Nanobody design against a TfoX N-terminal domain-containing protein

A loop methionine, surrounded in the model by binder side chains, marks this site on a TfoX N-terminal domain-containing protein from the Terrabacteria group.

Target sequence: MPVKPELREQVEAAIMSRGEVTPRNMMGTTAYMVRGRMFAFWVADGLVAKLSDRARQEFLDRKLGALFQGPQGRGFGEWTRLHLEKQDDLPAVLEGAKHAYEYVRGSAEGAPRSKAKRKGRRK

Starting nanobody: EVQLVESGGGLVQPGGSLRLSCTTSTSTGPILSTGWYRQAPGKQRELVASIFHGHFTFYADSMKGRFTISRDNARNTVFLEMNNLTTEDTAVYYCNALQAEEFDEFKFYWGQGTQVTVSS

Folding the sequences together gives this model.
């Protein structure tokens, strides 16, 4: 059940209204980047979004999405597929896209890992 | 590194069918998605179909209804079933894969290509 154009347009408008978002073509679909990192992309029946562990579990518990399966049926870490079939799905998908944007954008801030090297030291 | 090997190309008459295979051979990280592209002489490479893990697919409009992409997880192989072929489908067909090992950087890998020729 492919995402209806009018629903996709509403989600994309919200995504693109945030700062620093760059869309990229990924094998016939659109992926959205912030600060050089992907936070969401379209599949046929929804939006796949990179969610923190807490947000991902909340969406799964409420049946608002499913793990994005990797090879042999394993999930791809923080990637969650958010179903988008009908108008009633929009609030959850918009919330998930917002979380993904903020989560990935926040992770991209600060000093580079190699420059900092602070993980291996306490202060 | 990811290596992709296409097979199944060949010569077929108009109206015929072929099944292309793309097998991934690698010890590096997981593959996010696999796509089939084609390039006819003098034309730009164009997407034919792609499949993302979780069994979702995309098709170029001109191929819908004639081509089917599918995946065999056990063999790390993606197939392209091509039916009702015409001379317009003559091209080198390439598979490619997106590796998402470090979520924030795309790693695109391309196969060597397999020739499909549709002629009487």
């Amino acid at each position: 059940m492919p995402v209806k154009p009018e629903l996709r347009e509403q989600v994309e408008a919200a995504i693109m209204s945030r700062g620093e978002v760059t869309p990229r073509n990924m094998m016939g679909t659109t992926a959205y980047m912030v600060r050089g990192r992907m936070f969401a992309f379209w599949v046929a029946d929804g939006l796949v979004a990179k969610l923190s562990d807490r947000a991902r579990q909340e969406f799964l518990d409420r049946k608002l999405g499913a793990l994005f399966q990797g090879p042999q049926g394993r999930g791809f870490g923080e990637w969650t597929r958010l179903h988008l079939e009908k108008q009633d799905d929009l609030p959850a998908v918009l919330e998930g896209a917002k979380h993904a944007y903020e989560y990935v954008r926040g992770s991209a801030e600060g000093a580079p890992r190699s420059k900092a090297k602070r993980k291996g030291r306490r202060k | 590194e990811v290596q992709l090997v296409e097979s199944g190309g060949g010569l077929v008459q108009p109206g015929g069918s072929l099944r292309l295979s793309c097998t991934t051979s690698t010890s590096t990280g997981p593959i996010l998605s696999t796509g089939w592209y084609r390039q006819a002489p003098g034309k730009q490479r164009e997407l034919v179909a792609s499949i993302f893990h979780g069994h979702f697919t995309f098709y170029a409009d001109s191929m819908k209804g004639r081509f089917t992409i599918s995946r065999d997880n056990a063999r790390n192989t993606v197939f392209l079933e091509m039916n009702n072929l015409t001379t317009e489908d003559t091209a080198v067909y390439y598979c490619n894969a997106l590796q998402a090992e470090e979520f924030d950087e795309f790693k695109f890998y391309w196969g060597q290509g397999t020739q499909v020729t549709v002629s009487s």

That methionine, target M27, meets binder L47, S50 and F108, next to a nonpolar surface that includes target M26, F41, F68 and F76. Numbering is sequential along each chain, and residues belong to the binder unless assigned to the target. Each variant is made from the template, the best design so far. All structures and binding effects here are computed, not observed.

1. L32G, F52N and F56Y together are predicted to be strongly deleterious. In the template, L32 in CDR1 touches target M26, F68 and F76. In CDR2, F52 meets target M26, T29 and F41, and F56 meets target V43, D45 and R81. The variant cannot be placed reliably, plausibly because two large nonpolar side chains are gone.

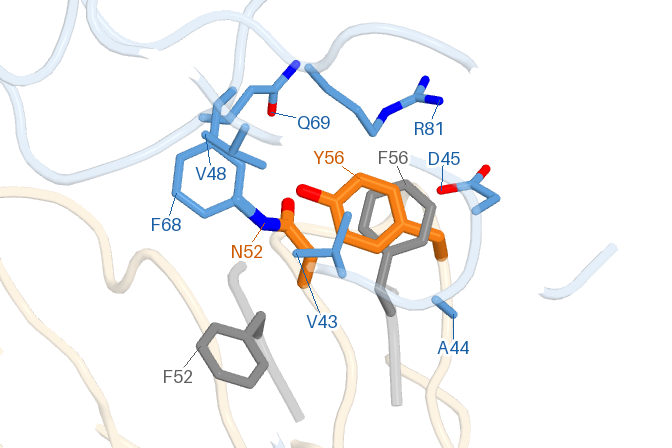
F52N and F56Y near target V43, F68 and R81, with old side chains gray, new ones orange and target residues blue. In every panel, a dashed line is a polar contact in that particular model; the text goes by what most predictions agree on, which may be fewer bonds.

2. With S50A and F58Y in CDR2, the modelled interaction gets weaker. S50 hydrogen-bonds to the backbone of target M27, and F58 rests against target T29 and V43. Alanine removes one hydroxyl and tyrosine adds another, but with the new pose uncertain, either could be responsible.

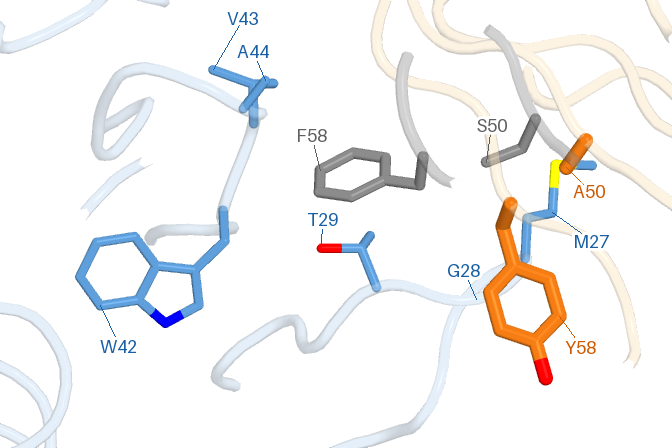
S50A and F58Y beside target M27, T29 and V43.

3. S50F, F56Y and F103W are expected to give a much weaker binder. No dependable pose emerges. A ring at position 50 probably crowds target M27, though the enlarged aromatics may also disturb the contacts of F56 with target V43 and of CDR3's F103 with target W79.

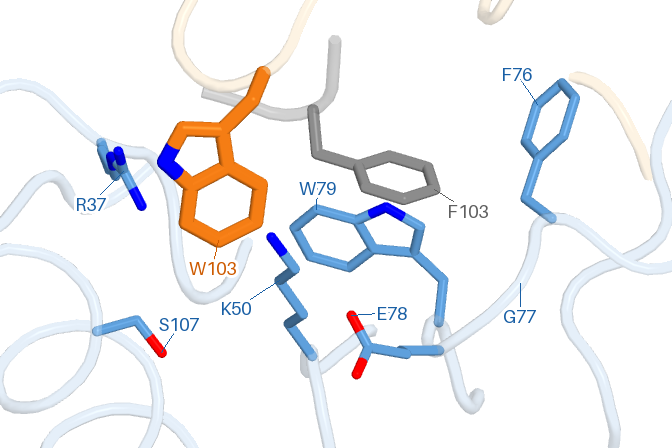
F103W overlaid on the template's pose, near target R37, K50 and W79.

4. For P30R with F108L, the predicted effect is strongly negative. P30 in CDR1 lies against target F76, and F108 in CDR3 against target M27. The new contacts are unresolved, but arginine brings charge to a nonpolar contact, and leucine may cover the methionine less fully.

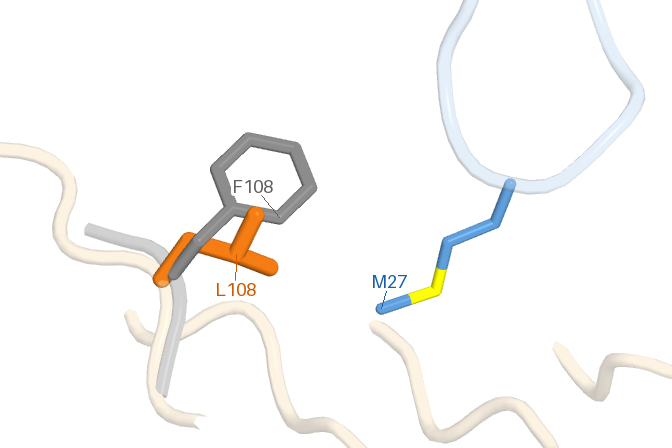
F108L overlaid on the template's pose, beside target M27.

5. S50P and F106Y are predicted to be very harmful. Proline removes the hydroxyl near target M27 and may distort the binder's backbone. Tyrosine adds a polar group where CDR3's F106 sits among target R24, M26, M33 and M38. The model settles on no clear arrangement.

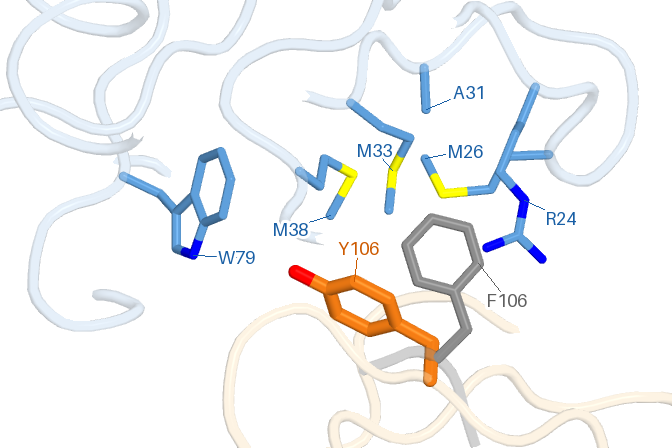
F106Y overlaid on the template's pose, among target R24, M26, M33 and M38.

6. G54R and L98N make the modelled interaction much weaker. G54 in CDR2 only grazes target Q69, while L98 in CDR3 contacts target M26. Arginine may be too bulky, or asparagine too polar for the methionine; there is no trustworthy pose to consult.

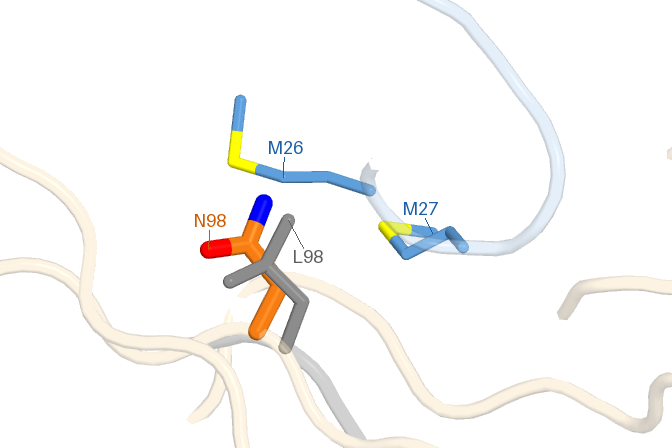
L98N beside target M26 and M27.

7. The pair G35R and D104Y is predicted to be highly deleterious. G35 in CDR1 lies just within reach of target M27, where arginine may not fit. Tyrosine cannot keep the salt bridge between CDR3's D104 and target R37. The variant's placement is uncertain, and neither swap can be singled out.

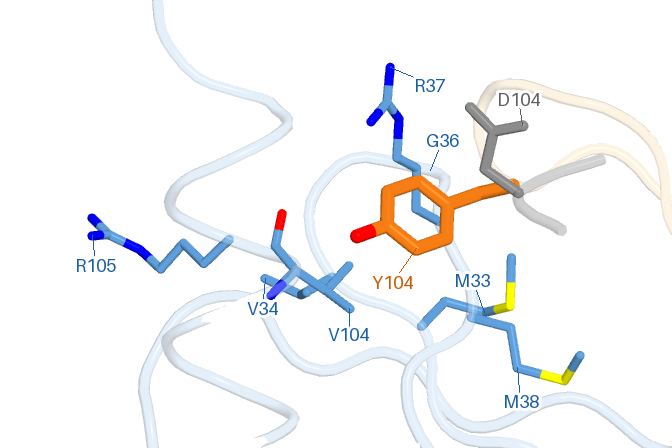
D104Y overlaid on the template's pose, near target G36, R37 and M38.

8. A variant with P30Y and S33Y is expected to be a far weaker binder. P30 touches target F76, and S33 brushes target M27. Two large rings may overfill this stretch of CDR1, although no reliable structure confirms it.

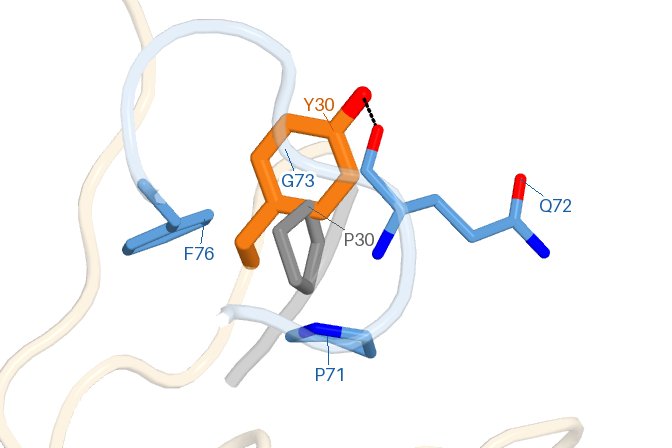
P30Y near target P71 and F76.

9. The predicted effect of P30K, F56N and L98N is strongly negative. These swaps put charged or polar groups where the template meets target F76, V43 and M26, respectively. The pose becomes uncertain, as might follow from losing nonpolar contact in all three CDRs.

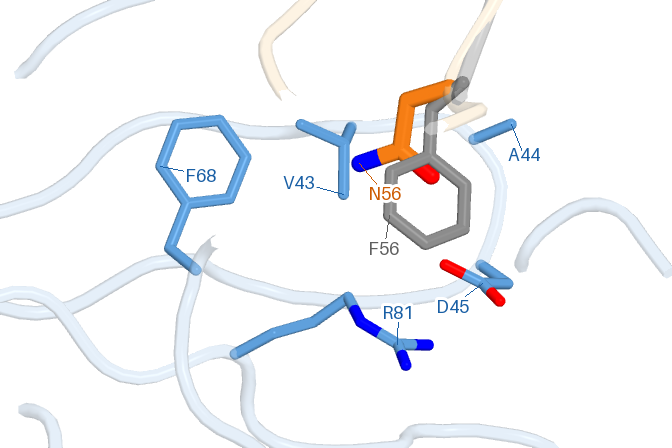
F56N overlaid on the template's pose, near target V43, D45 and R81.

10. L32N with F52Y is predicted to be very harmful. Both original side chains face the nonpolar surface formed by target M26, F41, F68 and F76. Burying an amide or hydroxyl there without a hydrogen-bond partner is probably costly, though the new contacts cannot be assigned.

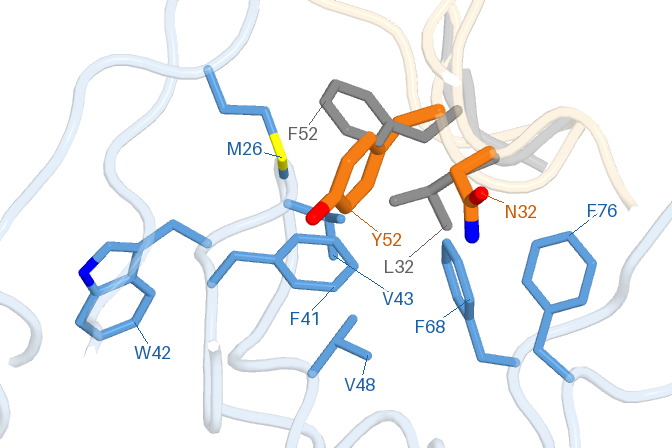
L32N and F52Y overlaid on the template's pose, near target M26, F41, F68 and F76.

11. A100L and D104G, both in CDR3, are predicted to be highly beneficial. A100 has no consistent contact, whereas leucine reaches target M38, F76 and W79. Glycine gives up the salt bridge to target R37 but forms a backbone-to-backbone hydrogen bond with target M38. As the pose shifts, F103 and E105 engage target R37, H53 gains target F68, and F52 leaves target M26. Added nonpolar burial and a closer backbone approach may both contribute. This variant becomes the template.

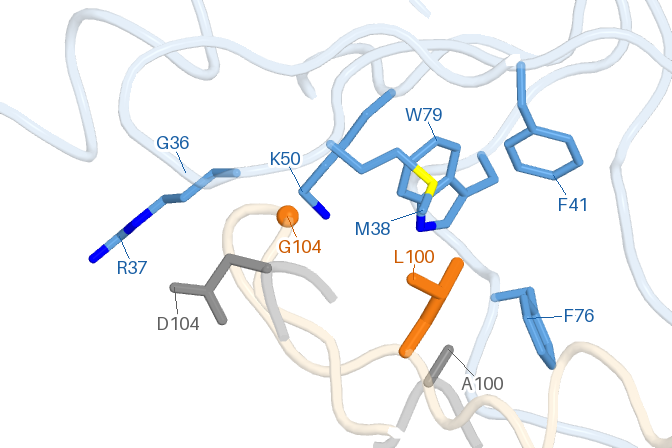
A100L and D104G with target R37, M38, F76 and W79.

12. With L32I and A97P, the modelled interaction gets much weaker. L32 now sits against target F41, F68 and F76, and A97 in CDR3 hardly reaches target M27. Isoleucine stays nonpolar but branches nearer the backbone, while proline may strain the base of CDR3. Either could explain the lack of a settled pose.

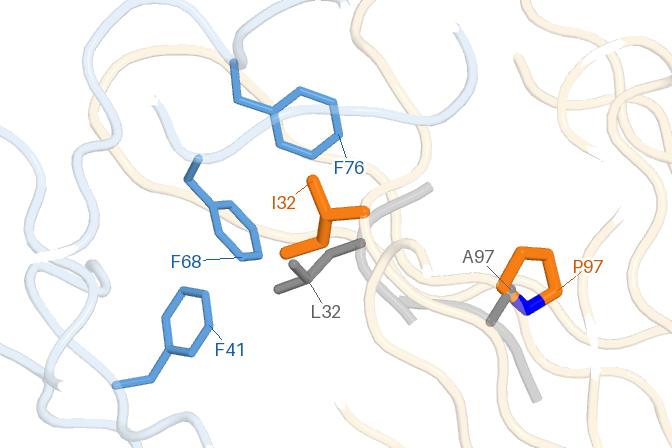
L32I and A97P with target F41, F68 and F76.

13. T34M, Q99L and F103S are predicted to be harmful. Position 34 in CDR1 still only skims target M27, and position 99 in CDR3 still lacks a steady partner. Serine loses the contacts of F103 with target R37 and S107. In the shifted pose, E105 gains a salt bridge to target K50, and F106 trades target M26 for target F76 and W79. However, L100 leaves target W79 and the G104 hydrogen bond disappears, losses that seem to outweigh the gains.

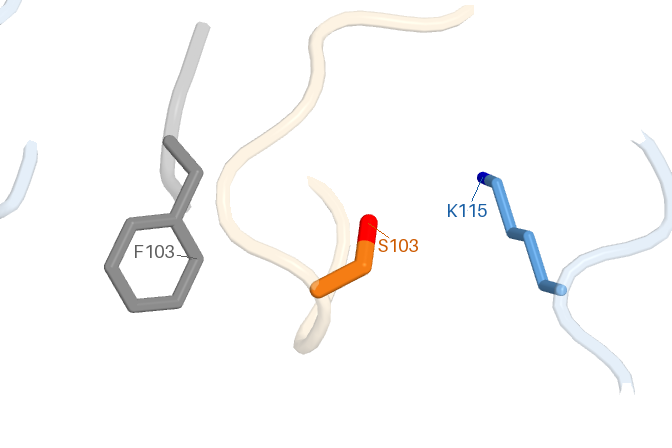
F103S near target K115, with the template overlaid on the variant's pose.

14. G29S, H53V and G54T are predicted to be helpful. Position 29 in CDR1 makes no steady contact either way. In CDR2, valine gives up histidine's hydrogen bond to the backbone of target G70 and lies against target G75 and F76, while threonine takes over target F68, Q69 and G70. Sharing this surface between two compact residues may improve the fit. Elsewhere, Y37 hydrogen-bonds to the backbone of target M27 and F103 gains target Y103, while F52 loses target T29 and F106 loses target M38. All three swaps enter the template.

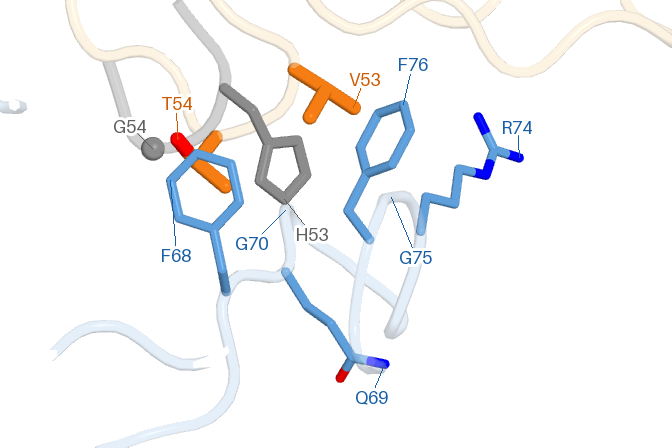
H53V and G54T with target F68, Q69, G70, G75 and F76.

15. H55S, F58K and F103S are expected to yield a much weaker binder. Three rings go at once: H55 against target P71, F58 against target G28 and T29, and F103 against target K50, Y103 and S107. Serine and lysine probably cannot replace those broad surfaces, and no convincing pose remains.

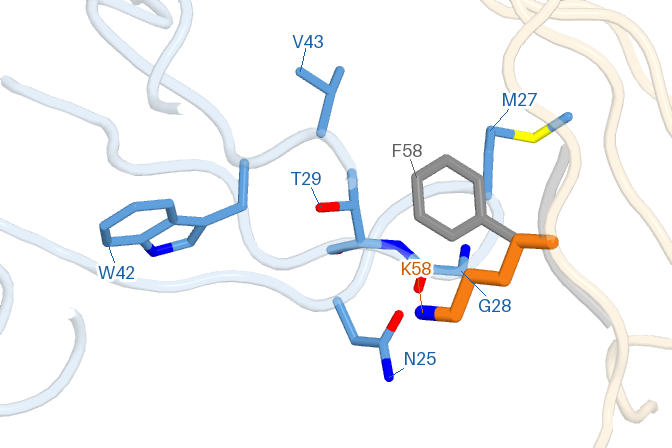
F58K overlaid on the template's pose, near target G28, T29 and V43.

16. For F52M alone, the predicted effect is positive. Phenylalanine touches target M27 and F41, whereas methionine touches target F41, V43 and F68. Its flexible, nonpolar chain may follow this surface better than a rigid ring. Framework N73 gains target R74, although Y37 and L98 lose their contacts with target M27. The swap is kept.

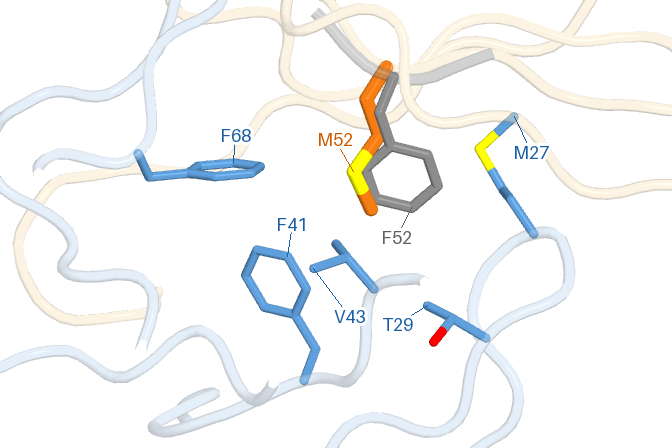
F52M among target M27, F41, V43 and F68.

The best design is variant 16, which carries G29S, F52M, H53V, G54T, A100L and D104G. Its interface is confidently modelled, and it is expected to be a far stronger binder than the starting nanobody.

Final sequence: EVQLVESGGGLVQPGGSLRLSCTTSTSTSPILSTGWYRQAPGKQRELVASIMVTHFTFYADSMKGRFTISRDNARNTVFLEMNNLTTEDTAVYYCNALQLEEFGEFKFYWGQGTQVTVSS

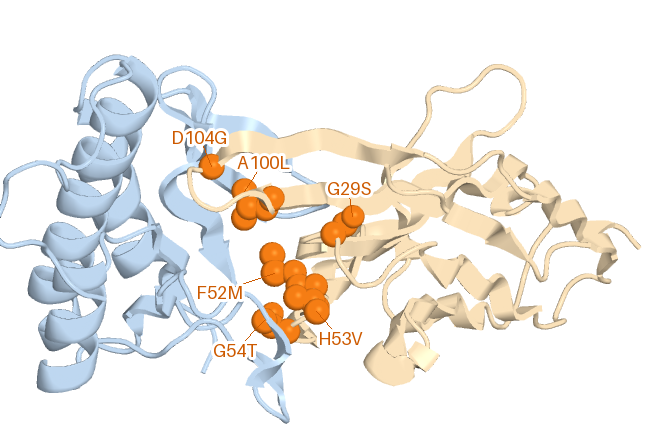
The final complex, with the target pale blue, the binder pale orange and side chains that differ from the start as orange spheres.

The predictions favor broad nonpolar coverage of this target. Leucines at 32 and 100 and methionine at 52 cover target M38, F41, V43, F68, F76 and W79, while compact P30, V53 and T54 meet the stretch from target F68 to F76. L47, L98, F106 and F108 gather around target M26, M27 and M33, with a small hydrogen-bonding serine at 50 facing the backbone of target M27. Rings are retained at 55, 56, 58 and 103. Glycine at 104 pairs with the backbone of target M38, and E102 and E105 form salt bridges with target K50 and R37.

The predictions disfavor polar or charged replacements at the nonpolar contacts, bulky residues at the small positions around target M27, and new prolines at 50 or 97. Only F52M is tested alone, so the other preferences are inferred from combined swaps and modelled contacts.